# Antibody Fv design against the DNA polymerase beta domain protein region from Thermaceae

Target sequence: MAVKVDYRQELRSRLPELRARYGVKRLFLFGSRARGDARAESDLDLLVEFERVPTLFDLVRLERELADDLGVRVQVVTPGAIKPPLRPAVERDLVEV

Starting Fv, numbered sequentially along each chain: VH: QVQLQESGPGLVKPSETLSLTCTVSGFSVSRLVIHWVRQAPGKGLEWLGVISGNKGTHYNTPFTSRLTISVDTSKNQFSLKLSSVTAADTAVYYCARLYMATLDHWGQGTLVTVSS VL: EIVLTQSPDFQSVTPKEKVTITCRASQSVDDQLHWYQQKPDQSPKLLIKHASERLSGIPSRFSGSGSGTDFTLTINSLEAEDAATYYCQQHYSYPVTFGQGTKLEIK

All structures and binding outcomes here are computer predictions, not measurements.

## Step 1: R to Y at VH position 31

VH R31, in CDR-H1, rests against target E10 and forms a salt bridge with it. When it becomes Y, predicted affinity falls sharply, and the starting design remains the template (the best design so far). The model cannot place the variant reliably, perhaps because a neutral ring cannot replace the charge pairing.

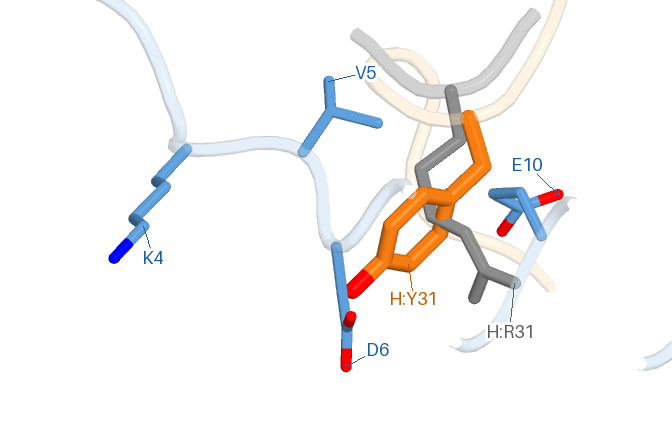
R to Y at VH position 31, with the old side chain gray, the new one orange and target K4, V5, D6 and E10 blue. Here and below, any dashes link polar atoms that lie close in one sampled model; the text counts only contacts that most of the models share.

## Step 2: Y to K at VH position 99

VH Y99, in CDR-H3, lies against target R14. With K here, the design is a much poorer predicted binder and is dropped. No dependable binding geometry emerges. Aromatic rings can stack on arginine, whereas a positive lysine would probably repel it.

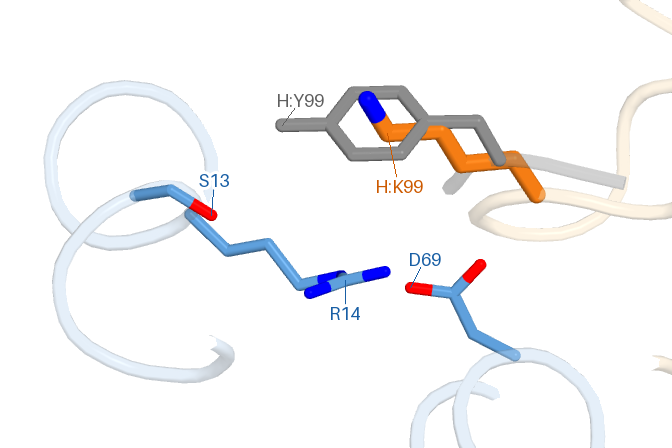
Y to K at VH position 99, beside target S13, R14 and D69.

## Step 3: S to F, R to Y and N to K at VH positions 30, 31 and 54

VH S30 grazes target V3 and V5, VH R31 pairs with target E10, and VH N54, in CDR-H2, brushes target A40 and G71. The predicted effect of replacing all three is strongly negative, so the template stays. The new contacts are uncertain, but Y at VH position 31 could explain the loss by itself, as in step 1.

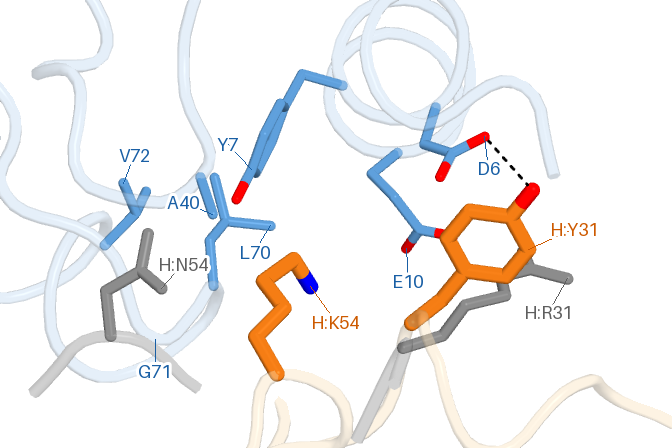
R to Y and N to K at VH positions 31 and 54, with target E10, A40 and G71.

## Step 4: S to K at VH position 28; K to E and Y to W at VL positions 49 and 94

VL K49, a framework residue, forms a salt bridge with target E17. VH S28 and VL Y94 make only glancing contact with target V3 and D68, respectively. The variant is far less likely to bind, by the model, and is discarded. Its placement is unresolved. Putting an acid opposite target E17 is a plausible cause, though that change is not tested alone.

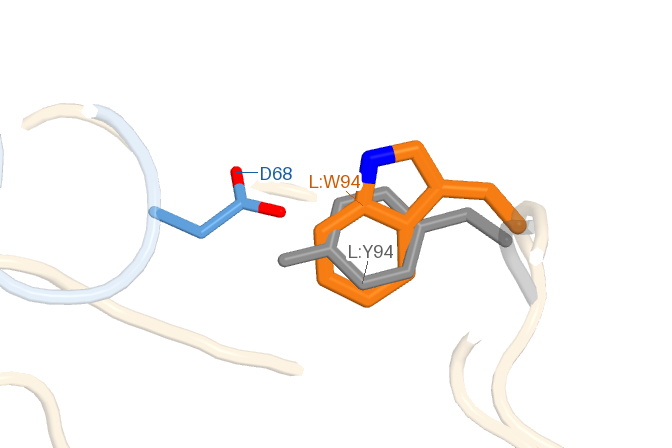
Y to W at VL position 94, overlaid on the template's pose near target D68.

## Step 5: M to Y and A to H at VH positions 100 and 101

In CDR-H3, VH M100 nestles against target R14 and E17 while its backbone hydrogen-bonds to target D69. VH A101 contacts target E65. Predicted affinity falls steeply with the two substitutions, and neither is kept. The model finds no convincing complex; the rings may be too bulky for a loop so close to the target's helices.

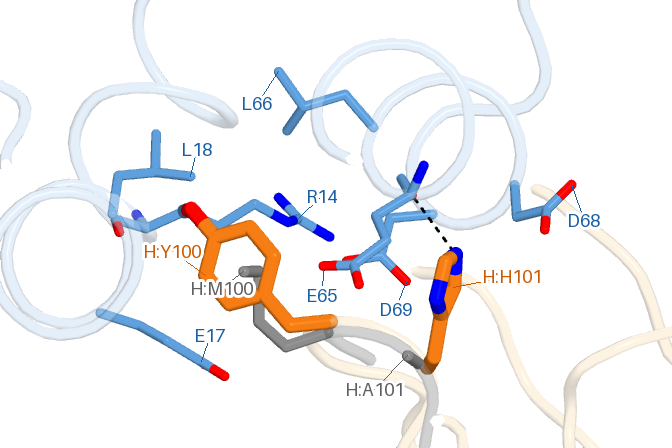
M to Y and A to H at VH positions 100 and 101, among target R14, E17, E65 and D69.

## Step 6: Y to W at VH position 99

VH Y99, which leans on target R14, is exchanged for a larger aromatic residue. Predicted affinity rises, and this design becomes the template. VH W99 keeps the contact with target R14, extends to S13 and hydrogen-bonds to E17. The indole probably helps by offering a broader face and an NH donor while preserving the aromatic character that lysine lacks.

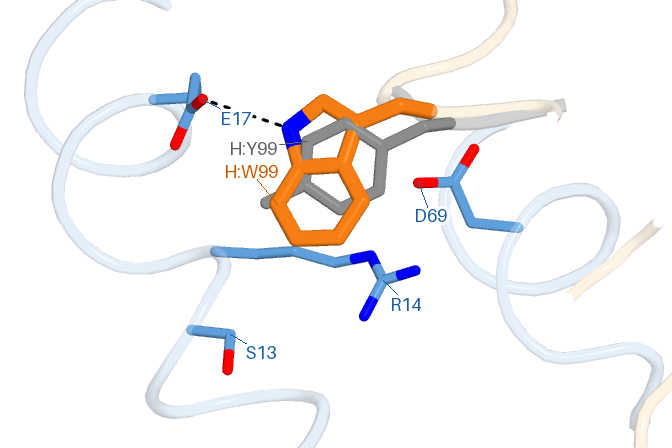
Y to W at VH position 99, with target S13, R14, E17 and D69.

## Step 7: L to K at VH position 98

VH L98, in CDR-H3, sits against target D68. Substituting K gives a poorer predicted binder, so L stays. VH K98 forms salt bridges with target D68 and D69, and VL Y94 gains a hydrogen bond to target D68. However, VH A101 loses its backbone bond to target D69, and VH T73 loses contact with target V3. The new charge pairs may not repay these losses and the cost of stripping water from lysine.

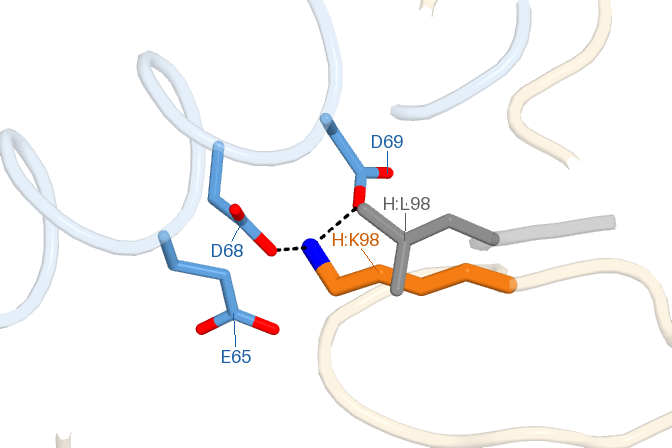
L to K at VH position 98, near target E65, D68 and D69.

## Step 8: N to K and M to G at VH positions 54 and 100

In the template, VH N54 hydrogen-bonds to the backbone of target G71, a loop residue, and VH M100 contacts target R14, E17 and D69. Together the changes have a large negative predicted effect and are dropped. With no trustworthy structure, it is unclear whether either change or their combination is responsible.

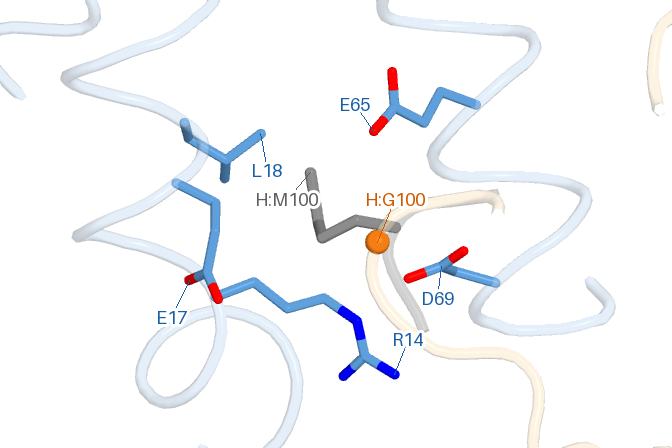
M to G at VH position 100, overlaid on the template's pose near target R14, E17 and D69.

## Step 9: L to R at VH position 98; D to Y at VL position 31

VH L98 contacts target D68, and VL D31, in CDR-L1, forms a salt bridge with target R21. The model rates the variant much less likely to bind, and the template stands. Its contacts cannot be read reliably. A positive residue at VH position 98 may hurt, as in step 7, and so may removing an acid that faces arginine.

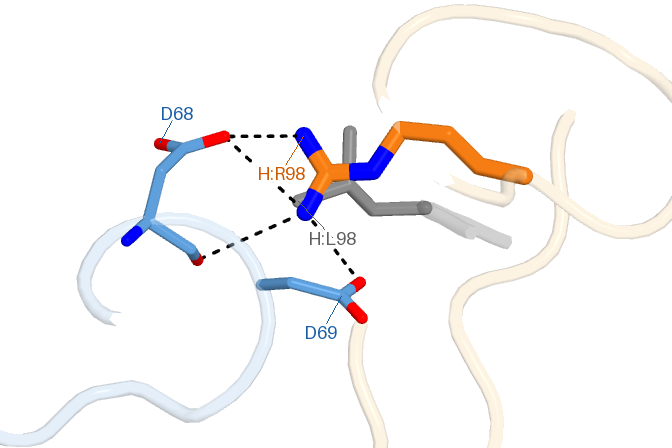
L to R at VH position 98, beside target D68 and D69.

## Step 10: R to Y and A to G at VH positions 31 and 101; Q to D at VL position 32

VH R31 now contacts target Q9 and hydrogen-bonds to S13, besides pairing with E10. VH A101 meets target E65 and D69, while VL Q32 skims target R21 and R61. Predicted affinity falls a long way, and none of the changes is adopted. The binding mode is uncertain. Since Y at VH position 31 is damaging alone, the result says little about the other two changes.

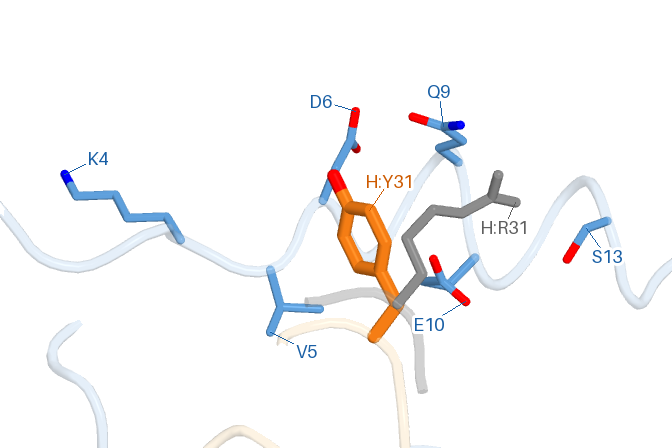
R to Y at VH position 31, with target Q9, E10 and S13.

## Step 11: R to Q at VH position 31; Q to W and H to A at VL positions 32 and 50

VH R31 engages target Q9, E10 and S13, VL Q32 just reaches target R21 and R61, and VL H50, in CDR-L2, rests on target R21. This combination is a far poorer predicted binder and is set aside. The model settles on no clear arrangement. Losing the charge opposite target E10, adding bulk and trimming the contact with target R21 could each contribute.

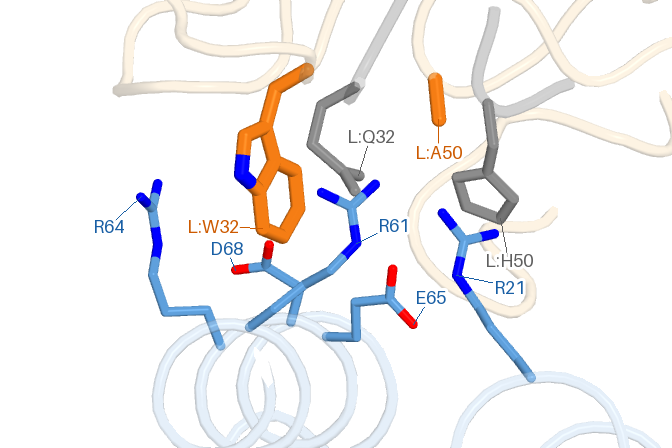
Q to W and H to A at VL positions 32 and 50, among target R21, R61, R64 and E65.

## Step 12: M to F at VH position 100; D to Q at VL position 30

VH M100 lies along target R14 and E17, and VL D30 forms a salt bridge with target R61. The predicted effect is heavily negative, leaving the template as it is. No reliable contacts emerge. A rigid ring may crowd the helices, as suspected in step 5, and a neutral amide cannot sustain the salt bridge.

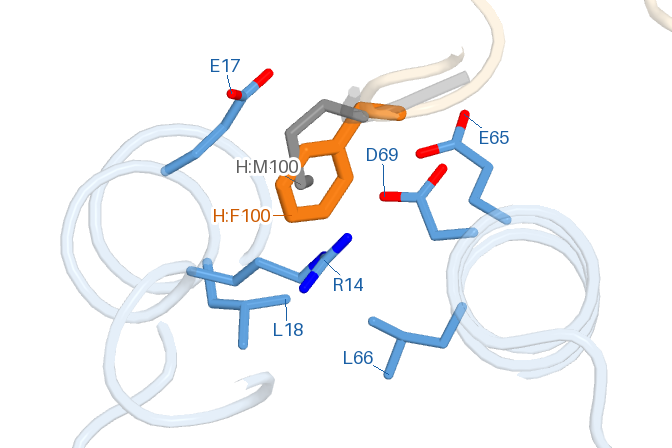
M to F at VH position 100, with target R14, E17, L18 and E65.

## Step 13: R to Y at VH position 31

The change from step 1 recurs alone, on a template where VH R31 reaches target Q9, E10 and S13. Again predicted affinity falls sharply, and R is retained. The complex is poorly defined, suggesting that VH W99 cannot compensate for losing this arginine.

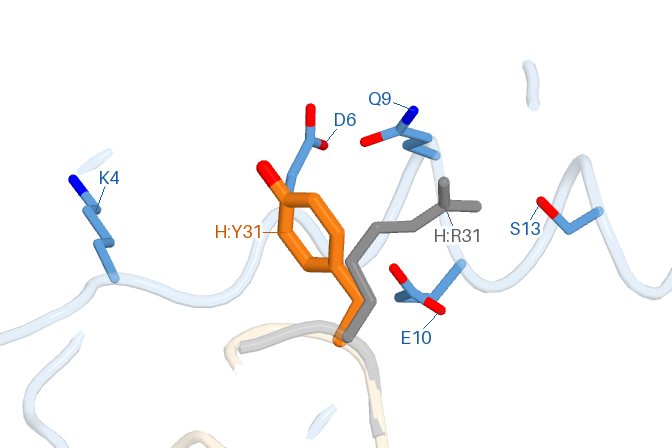
R to Y at VH position 31, overlaid on the template's pose near target Q9, E10 and S13.

## Step 14: G to S and A to G at VH positions 53 and 101

VH G53, in CDR-H2, lightly contacts target V3 and V5. VH A101 sits against target E65 and bonds through its backbone to target D69. The variant is a better predicted binder and becomes the template.

VH S53 hydrogen-bonds to the backbone of target L70, and the VH G101 backbone bonds to target E65 as well as D69. VH M100 now reaches target L18, and VL H50 hydrogen-bonds to target E65. Removing a methyl group may let CDR-H3 settle closer, but the serine could equally account for the gain.

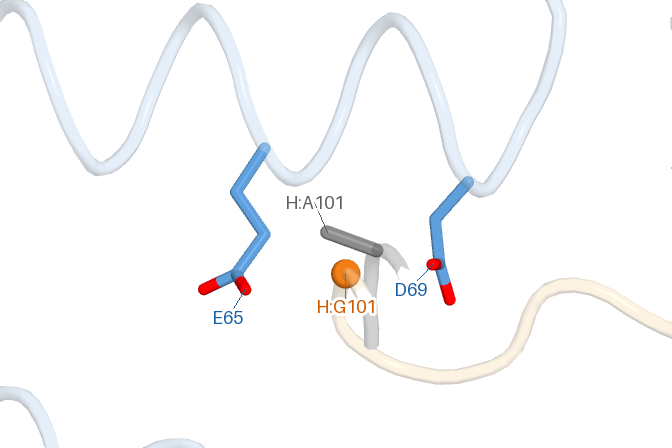
A to G at VH position 101, beside target E65 and D69.

## Step 15: M to N at VH position 100; D to Y at VL position 30

VH M100 contacts target R14, E17, L18, E65 and D69, while VL D30 pairs with target R61. Binding becomes much less likely, by the model, and both changes are discarded. The variant has no credible placement. As in step 12, VH position 100 changes alongside the acid facing target R61, so their effects cannot be separated.

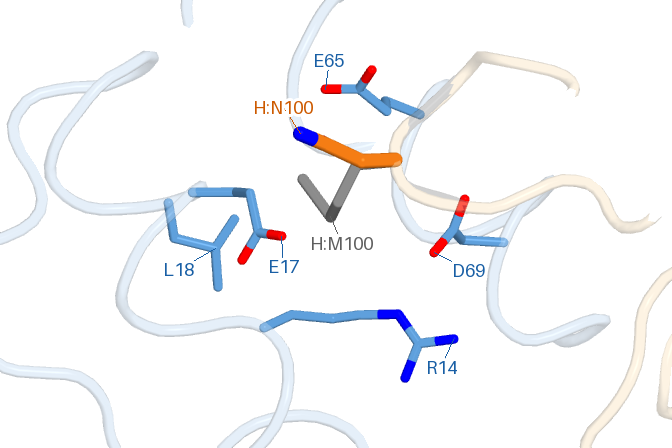
M to N at VH position 100, overlaid on the template's pose near target R14, E17, L18 and E65.

## Step 16: S to Y and M to G at VH positions 52 and 100; Q to D at VL position 32

VH S52, in CDR-H2, grazes target G71. VH M100 lies among target R14, E17, L18 and E65, and VL Q32 has marginal contact with target R21 and R61. Predicted affinity rises greatly, and all three changes enter the template.

VH Y52 lies against target G71, and VH G100 keeps the backbone bond to target D69. VL D32 forms a salt bridge with target R64, despite the like charge of target D68 nearby. VH R31, VH L98 and VL D31 gain close contact with target Q9, D69 and R61, respectively, while the step 14 hydrogen bonds from VH S53 and VL H50 disappear.

No single change can take the credit. VH G100 and VL D32 also appear in the losses of steps 8 and 10, which suggests that their companion changes or the earlier template caused those results.

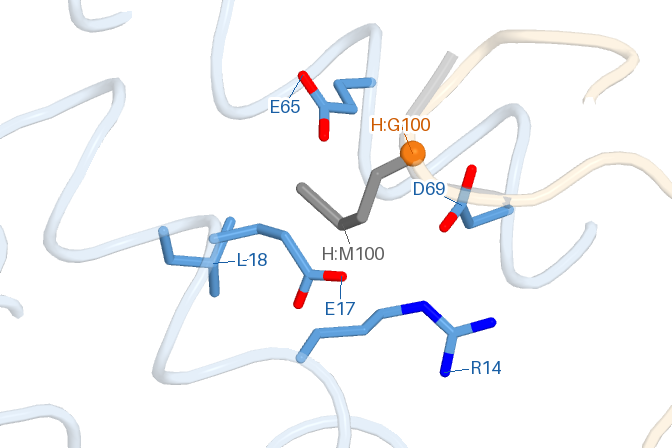
M to G at VH position 100, with target R14, E17, L18, E65 and D69.

## Step 17: Y to W at VH position 52; D to E at VL position 31

VH Y52 covers target G71, and VL D31 forms salt bridges with target R21 and R61. Predicted affinity holds about level, and the template is kept. VH W52 contacts target L70 and G71 and hydrogen-bonds to the target D68 backbone, while VL Y94 also bonds to that residue. VL E31 loses the salt bridges, however, and VL K49 comes close to the similarly positive target R21. Gains and losses may cancel.

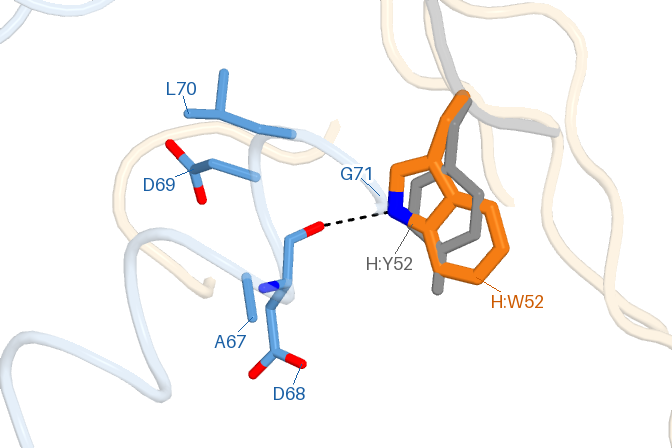
Y to W at VH position 52, near target D68, L70 and G71.

## The final design and what the target wants

The best design is that of step 16, a far better predicted binder than the start. It carries VH Y52, S53, W99, G100 and G101, together with VL D32.

Final Fv: VH: QVQLQESGPGLVKPSETLSLTCTVSGFSVSRLVIHWVRQAPGKGLEWLGVIYSNKGTHYNTPFTSRLTISVDTSKNQFSLKLSSVTAADTAVYYCARLWGGTLDHWGQGTLVTVSS VL: EIVLTQSPDFQSVTPKEKVTITCRASQSVDDDLHWYQQKPDQSPKLLIKHASERLSGIPSRFSGSGSGTDFTLTINSLEAEDAATYYCQQHYSYPVTFGQGTKLEIK

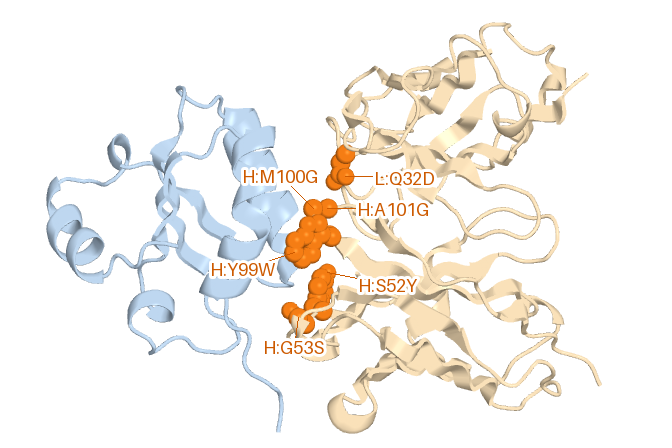
The final complex, with the target pale blue, the binder pale orange and side chains that differ from the start as orange spheres.

The predictions favor charges that complement the target's helices: R at VH position 31 for target E10, and acids at VL positions 30, 31, 32 and 53 for the patch formed by target R21, R61 and R64. VL H50, H91 and Y92 add ring contacts with target R21, D68 and R64. The case for the VL residues rests on modelled contacts and combined changes.

In CDR-H3, they favor L at VH position 98 against target D68 and D69, and W at position 99 against target S13, R14 and E17. Glycines at VH positions 100 and 101 suit the final combination, bonding to target D69 through the backbone. At target G71, the favored arrangement is an aromatic residue at VH position 52 beside the hydrogen-bonding VH N54.

The predictions argue most directly against Y at VH position 31 and K at VH positions 98 or 99, even where new salt bridges form. Less certainly, they discourage rings at VH positions 100 and 101, K at VH position 54, and removal of the CDR-L1 acids.